# Substitutions in a minibinder against NADPH azoreductase

The target is NADPH azoreductase from Pseudomonadota.

Target sequence: MTEITAAMLVGSLRTGSINQRLARAIARYAPDTLRFRWIEMQDMPFYNGDLEVDRPAAVRAFVAAMQEVEAACIVTPEYNRSIPALLKNAIDWGSKPAAENVWRDRVIAMTGASPGGIGTAVGQQHLRQILAIQSATVLPGETYISFKTPDMIAEDGEIADPEVRAFIAGFAARFAALALRMR

Starting binder sequence: MRRSRNYLLLSDEEVIENLRAYARRQGAGELTDEEGQDLLDQEDFEDFDDFLDKWRAYVRRHR

Backbone model:
Amino acid sequence: MTEITAAMLVGSLRTGSINQRLARAIARYAPDTLRFRWIEMQDMPFYNGDLEVDRPAAVRAFVAAMQEVEAACIVTPEYNRSIPALLKNAIDWGSKPAAENVWRDRVIAMTGASPGGIGTAVGQQHLRQILAIQSATVLPGETYISFKTPDMIAEDGEIADPEVRAFIAGFAARFAALALRMR
Amino acid sequence: MRRSRNYLLLSDEEVIENLRAYARRQGAGELTDEEGQDLLDQEDFEDFDDFLDKWRAYVRRHR
């Protein structure tokens, strides 16, 4: 069986985060060809070029984990019509040094959820711009998710509404298909 | 060509009703339409508990 291992990168640190639930749902309803490894970003200090000569252990661990997977899925809230500082910091560190850039030529999917009406749409456009300079191969087709009810996705990622479930499964299937095509 | 479903989006009215329902379930009180719209215009929310925290702060300032 053909299998893609992809990073799951969640831009939220909140307990009970709906973006963590969304990430779990994506993993739950992904096709058999796609498996996820959660990679943590919170222990990396703010990017500072002075630190590149002797990168912090958390940064080295992040880069090593990213190098062990083929693709990445980023699931992020929208902070100030942009991405969270947590996620931007991981992108900055992962881009350095250029020889070890973890984003370049990588198949990346992105999505996000909010209780608001635009489903992280503006933050995702910033993320697309950021990843374009990294030469990432970003899954086409925007995927914006407003939570229709507080319980639309359970803590373990289960989705009761079959239309919402099919929507999430479709995103995961398109990501898997692109990653396979680009292999 | 776009997929059959690319968006799960809500109007402001739908968002405010969802937030009102959540606030009731949590015992946090009754969100008014005006409060809901003000908060949507002035804040962003990562999740429903983030909304509750910001609404509570809003109420303290306006009551």
């Amino acid at each position: 069986m053909t299998e893609i291992t992809a990073a799951m990168l969640v831009g939220s640190l909140r307990t009970g985060s709906i973006n963590q639930r969304l990430a779990r749902a994506i993993a739950r309803y992904a096709p058999d060809t796609l498996r996820f490894r959660w990679i943590e970003m919170q222990d990396m200090p703010f990017y500072n070029g002075d630190l590149e000569v002797d990168r912090p252990a958390a940064v080295r661990a992040f880069v090593a984990a990213m190098q062990e997977v083929e693709a990445a899925c980023i699931v992020t809230p929208e902070y100030n019509r942009s991405i969270p500082a947590l996620l931007k910091n991981a992108i900055d560190w992962g881009s350095k040094p250029a020889a070890e850039n973890v984003w370049r030529d990588r198949v990346i999917a992105m999505t996000g959820a909010s209780p608001g009406g635009i489903g992280t749409a503006v933050g995702q456009q910033h993320l697309r711009q950021i990843l374009a300079i990294q030469s990432a191969t970003v899954l086409p087709g925007e995927t914006y998710i407003s939570f229709k009810t507080p319980d639309m996705i359970a803590e373990d990622g289960e989705i009761a509404d079959p239309e919402v479930r099919a929507f999430i499964a479709g995103f995961a299937a398109r990501f898997a298909a692109l990653a396979l095509r680009m292999r | 060509m776009r997929r059959s479903r690319n968006y799960l989006l809500l109007s402001d009215e739908e968002v405010i009703e969802n937030l009102r329902a959540y606030a009731r379930r949590q015992g946090a009180g009754e969100l008014t339409d005006e409060e809901g719209q003000d908060l949507l215009d002035q804040e962003d929310f990562e999740d429903f508990d983030d909304f509750l925290d910001k609404w509570r702060a809003y109420v303290r300032r306006h009551r």

All structures and binding outcomes here are computed predictions, not measurements.

(1) The first variant, p.Arg25Gln + p.Asp49Leu, alters two helical binder residues: Arg25 grazes target Pro150 and Asp151, and Asp49 grazes target Arg14. It is predicted to diminish binding, so the starting design remains the baseline. No reliable bound arrangement emerges, and such light contacts do not explain the loss.

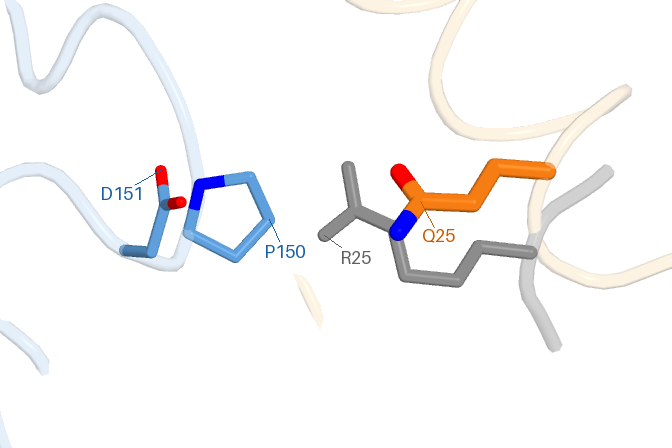
Substitution p.Arg25Gln near target Pro150 and Asp151, with the old side chain gray, the new one orange and target residues blue. Throughout, dashed lines are the polar contacts of just the one model drawn; only those that persist from model to model count as bonds in the text.

(2) In p.Leu10Gln + p.Glu46Asn, both sites are in loops. Leu10 rests against target Ser146 and Lys148, while Glu46 hydrogen-bonds to target Ser12 and Tyr79 and touches Arg14 and Pro77. The pair is predicted to boost binding and becomes the baseline. Gln10 adds a hydrogen bond to target Ser146, whereas Asn46 keeps only packing against Tyr79. The new bond may contribute, as may avoiding a partly buried charge.

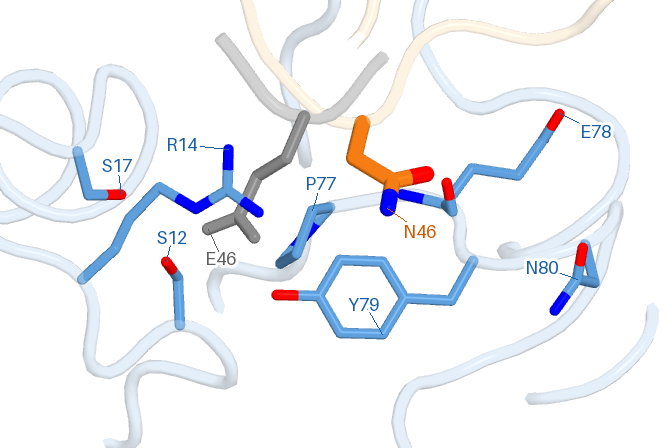
Substitution p.Glu46Asn near target Ser12, Arg14 and Tyr79.

(3) Variant p.Asn6Gly + p.Asp44Thr replaces loop residues Asn6, which touches target Glu142 and pairs backbones with Tyr144, and Asp44, which adjoins target Glu78, Asn80 and Arg81. Predicted binding is essentially unchanged, and the baseline stays. Gly6 preserves the pairing, and Thr44 hydrogen-bonds to Glu78 instead of the Asn80 backbone. Relief of charge repulsion may offset the lost contacts.

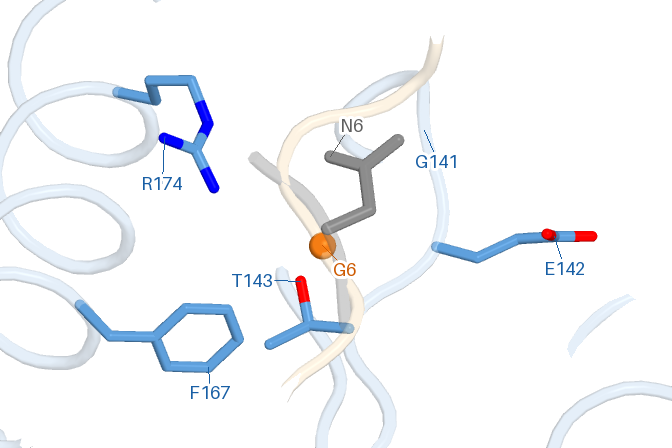
Substitution p.Asn6Gly near target Glu142 and Arg174.

(4) Next, p.Val15Ala + p.Asn46Phe changes first-helix Val15, against target Gly116, and Asn46, against target Tyr79. This variant is predicted to boost binding and is carried forward. Phe46 covers target Tyr79 and Asn80, Ala15 skims Pro115, and binder Gln10 trades its side-chain bond to Ser146 for bonds to the Pro115 and Gly116 backbone. The ring probably improves packing, while alanine may make room for Gln10.

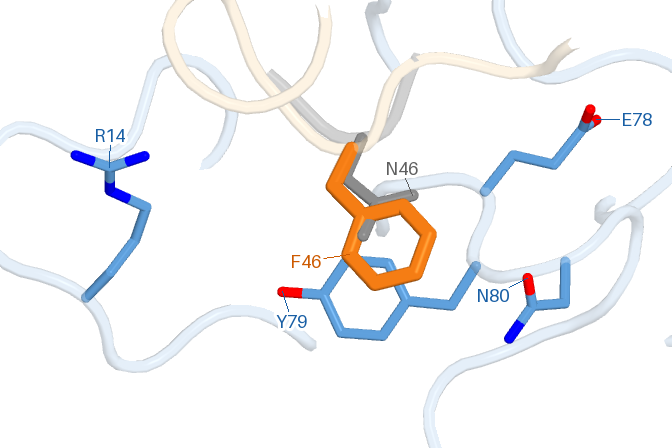
Substitution p.Asn46Phe near target Tyr79 and Asn80.

(5) Variant p.Phe46Ile + p.Asp47Trp replaces that ring and its loop neighbour Asp47, which contacts target Arg14 and Ile18 and bonds to the Ile18 backbone. It is predicted to diminish binding sharply and is dropped. The binder cannot be placed confidently, perhaps because bulky tryptophan fits poorly in a small polar site.

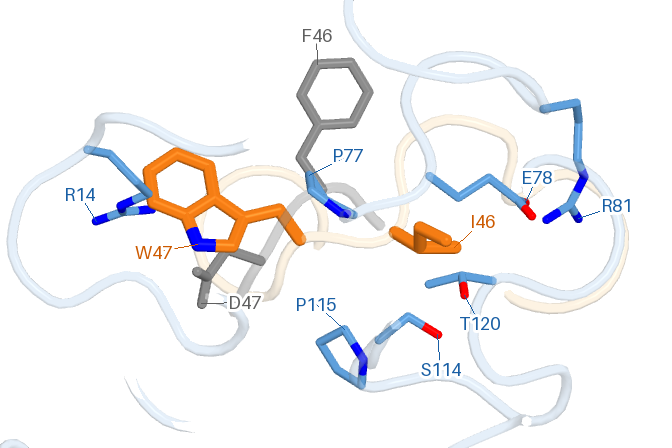
Substitutions p.Phe46Ile + p.Asp47Trp, overlaid on the baseline pose, near target Arg14, Glu78 and Pro115.

(6) In p.Leu8Met + p.Glu43Arg, loop residue Leu8 initially pairs backbones with target Tyr144 and Ser146 and nestles against Ile145, Val164 and Phe167. The binder's Glu43 backbone bonds to target Arg81. Predicted binding diminishes greatly, and the baseline stands. Met8 loses Ile145, and Arg43 brings positive charge beside Arg81, so poorer fit, repulsion or both may be responsible.

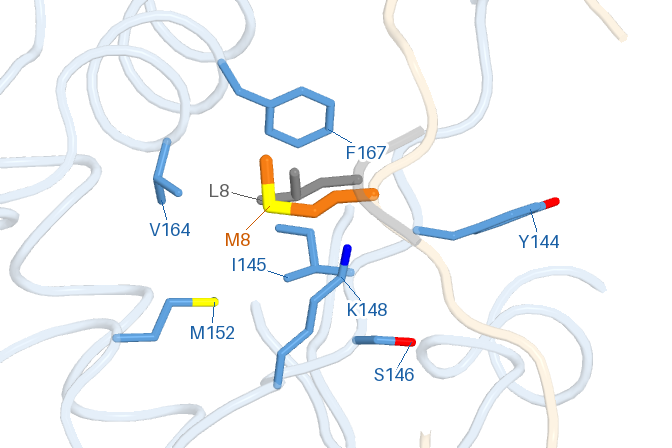
Substitution p.Leu8Met near target Ile145, Val164 and Phe167.

(7) Variant p.Leu8Lys + p.Asp47Asn alters the same leucine and the aspartate beside target Arg14 and Ile18. It is predicted to diminish binding severely and is set aside. No dependable complex results. Burying lysine among hydrophobic residues is probably costly, and asparagine may forfeit attraction to Arg14.

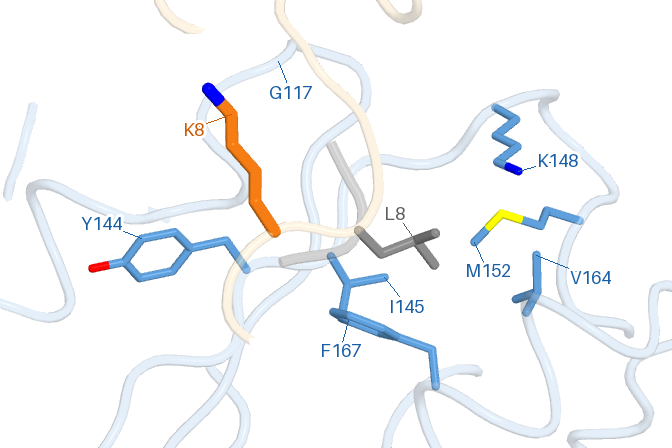
Substitution p.Leu8Lys near target Ile145, Val164 and Phe167.

(8) With p.Phe45His + p.Phe48Leu, two rings change: loop Phe45 touches target Pro115 and Gly116, and third-helix Phe48 touches target Ile18, Pro115, Phe147, Thr149 and Pro150. Modelled binding diminishes steeply, so neither substitution is kept. The binder's placement becomes uncertain. Leucine may underfill the broad Phe48 site, although histidine's polarity could also matter.

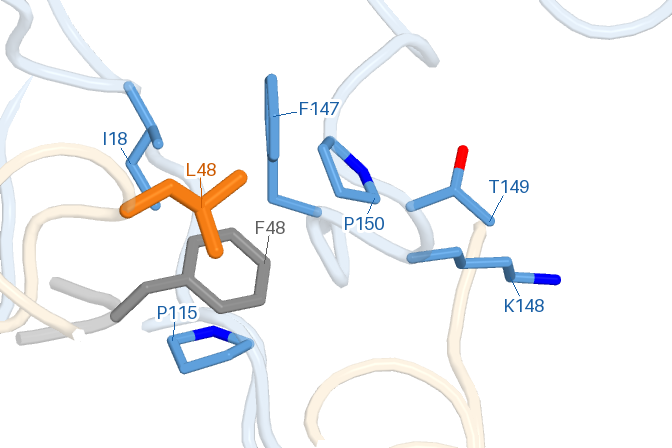
Substitution p.Phe48Leu near target Ile18, Pro115 and Phe147.

(9) Variant p.Asn6Lys + p.Gln10Asn replaces Asn6, now bonded to target Tyr144 and Arg174, and Gln10, bonded to target Pro115, Gly116 and Ser146. It is predicted to diminish binding, and the baseline holds. Those bonds give way to a Lys6 salt bridge with target Glu142 and Asn10 bonds to target Phe147 and Lys148. Asparagine seems too short to reach glutamine's partners.

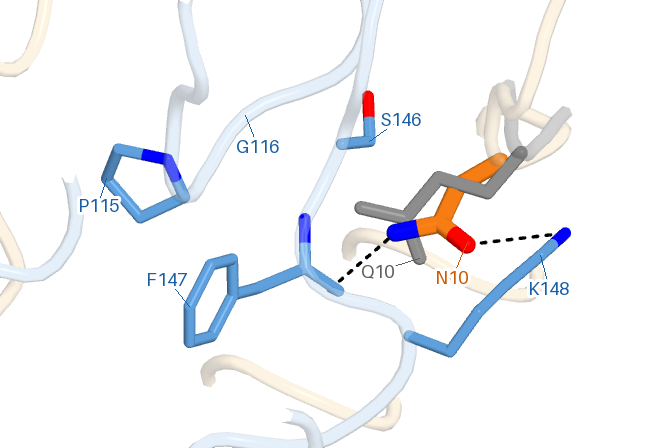
Substitution p.Gln10Asn near target Pro115, Gly116 and Lys148.

(10) In p.Ala15Glu + p.Arg25Phe, the original residues only brush target Pro115 and Pro150, respectively. The combination is predicted to diminish binding greatly and is discarded. Phe25 finds no stable contact, while Glu15 presses against target Gly116 and bonds to the Gly117 backbone. Binder Gln10 loses its bonds to Gly116 and Ser146, suggesting crowding by the glutamate.

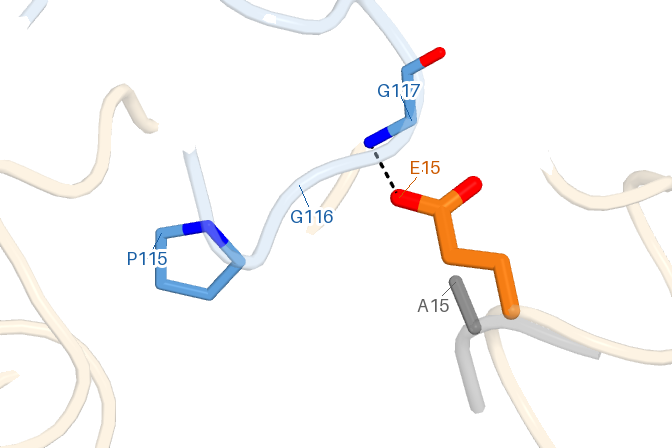
Substitution p.Ala15Glu near target Pro115, Gly116 and Gly117.

(11) Variant p.Leu8Met + p.Phe48Met changes the hydrophobic residues facing target Phe167 and Phe147, respectively. Predicted binding diminishes sharply, leaving the baseline in place. Met8 retains leucine's contacts and adds target Lys148, but Met48 touches only Pro115. Lost aromatic packing is a plausible cause.

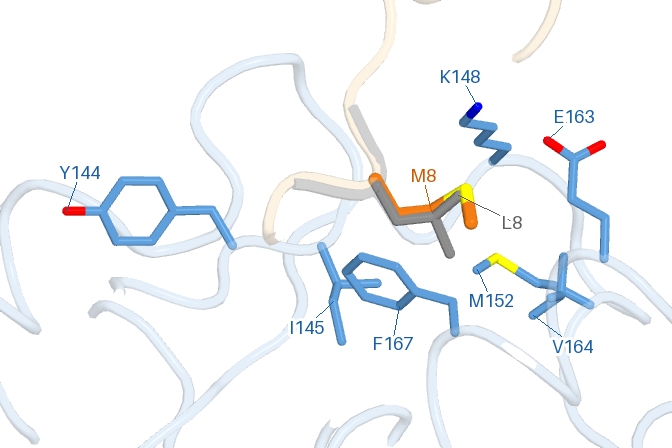
Substitution p.Leu8Met near target Ile145, Lys148 and Phe167.

(12) The pair p.Tyr22Phe + p.Phe46Ile replaces first-helix Tyr22, against target Pro150, and Phe46, against target Tyr79 and Asn80. It is predicted to diminish binding and is not retained. Phe22 still meets Pro150, but Ile46 misses Asn80, and binder Asp47 loses its bond to target Ile18. A branched side chain may seat this loop less well than a ring.

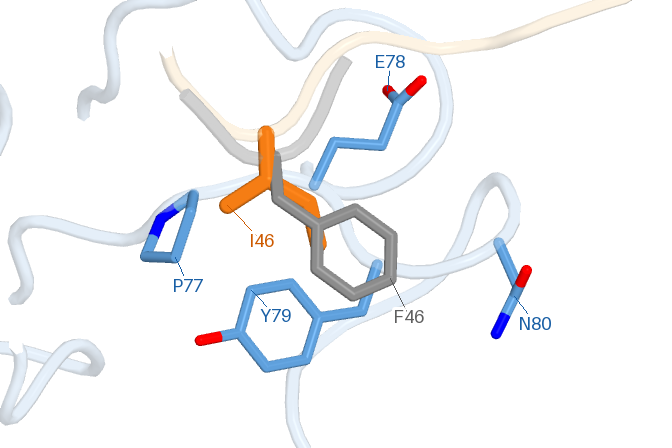
Substitution p.Phe46Ile near target Tyr79 and Asn80.

(13) Variant p.Asn6Gly + p.Phe45Val shrinks Asn6, bonded to target Tyr144 and Arg174, and Phe45, lying on target Pro115 and Gly116. It is predicted to boost binding and becomes the baseline. Gly6 keeps the Tyr144 pairing and Val45 keeps Pro115. Binder Tyr7 gains a hydrogen bond to target Glu142, and binder Ala15 reaches Gly116. Smaller residues may let both loops settle, though neither substitution can be credited alone.

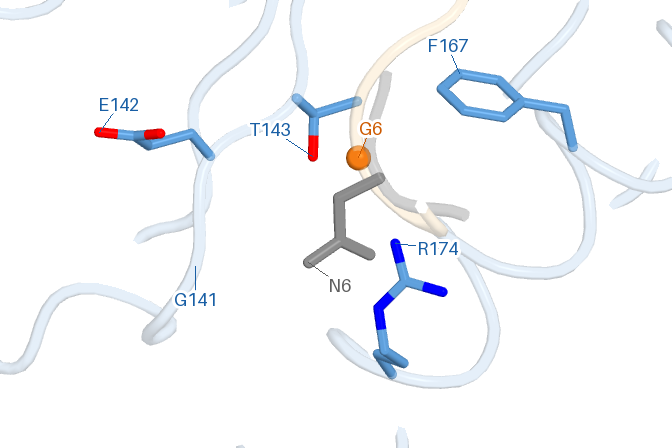
Substitution p.Asn6Gly near target Glu142 and Arg174.

(14) Two starting residues return in p.Gln10Leu + p.Phe46Glu, replacing the amide bonded to target Pro115 and Gly116 and the ring on target Tyr79 and Asn80. Predicted binding diminishes, and the baseline stays. Glu46 regains bonds to target Ser12 and Tyr79, but these apparently cannot repay the lost ring packing and glutamine side-chain bonds.

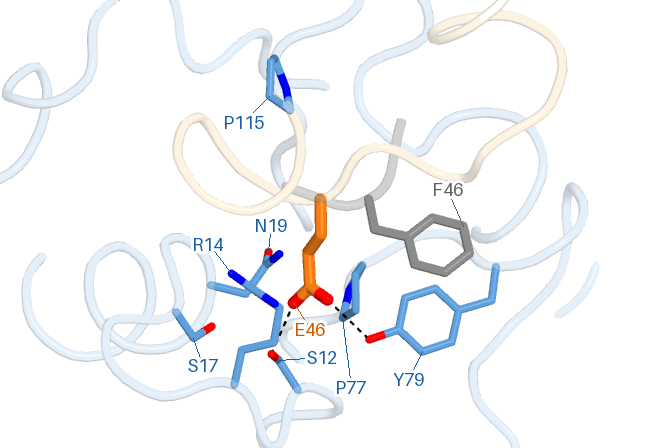
Substitution p.Phe46Glu near target Ser12, Arg14 and Tyr79.

(15) Variant p.Leu9Ile + p.Gln10Asp changes the same glutamine and adjacent Leu9, which lies against target Tyr144 and Ile145. It is predicted to diminish binding strongly and is dropped. Ile9 exchanges Ile145 for target Ser146, and Asp10 touches only target Lys148. Aspartate's short side chain cannot donate hydrogen bonds to backbone carbonyls, which likely contributes.

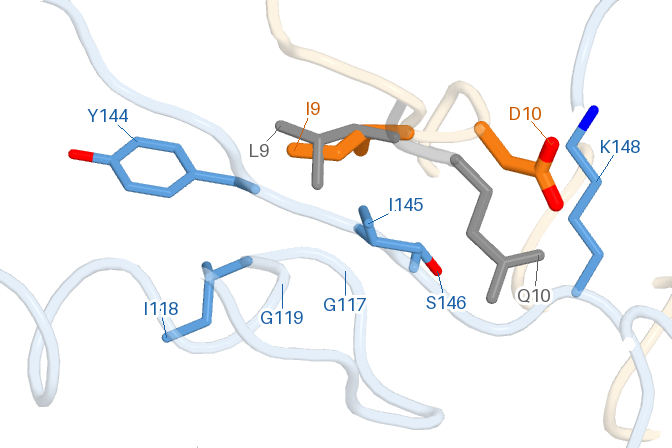
Substitutions p.Leu9Ile + p.Gln10Asp near target Tyr144, Ser146 and Lys148.

(16) In p.Leu8Met + p.Asp47Glu, Leu8 starts against target Ile145, Val164 and Phe167, and Asp47 against target Arg14 and Ile18. The pair is predicted to diminish binding greatly and is not kept. Met8 loses Ile145, while Glu47 keeps the Ile18 backbone bond but shifts its packing to target Ser17. Longer side chains may fit these sites poorly despite similar chemistry.

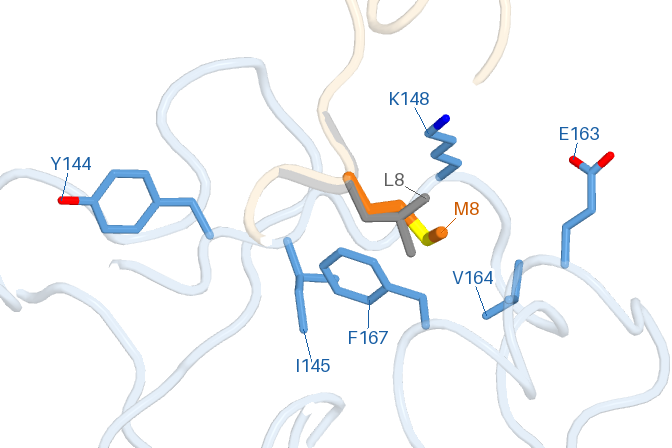
Substitution p.Leu8Met near target Ile145, Val164 and Phe167.

The best design is variant 13, which carries p.Asn6Gly + p.Leu10Gln + p.Val15Ala + p.Phe45Val + p.Glu46Phe. Its interface is confidently modelled, and it is predicted to bind far better than the start.

Final binder sequence: MRRSRGYLLQSDEEAIENLRAYARRQGAGELTDEEGQDLLDQEDVFDFDDFLDKWRAYVRRHR

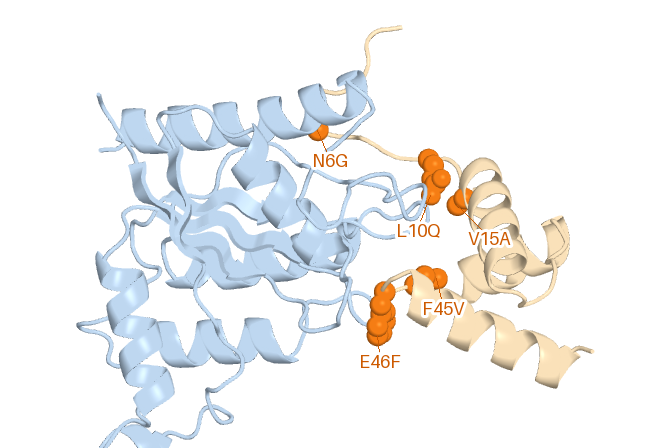
The final complex, with the target pale blue, the binder pale orange and side chains differing from the start as orange spheres.

The predictions favor two main contact segments, although paired substitutions make each single-position preference an inference. In the first, the binder's backbone at positions 6 to 10 pairs with target Tyr144 and Ser146. Leucine at position 8 suits the hydrophobic patch of target Ile145, Val164 and Phe167, and glutamine at 10 offers a neutral amide long enough to reach the backbone of target Pro115 and Gly116.

In the second, the predictions favor an aromatic ring at binder position 46 against target Tyr79 and Asn80, a short acid at 47 beside Arg14 and Ile18, and phenylalanine at 48 among Ile18, Pro115 and Phe147. Small residues suit binder positions 6, 15 and 45. The predictions argue against methionine or lysine at 8, shorter or nonpolar residues at 10, glutamate at 15, isoleucine or glutamate at 46, and replacing Asp47 or Phe48.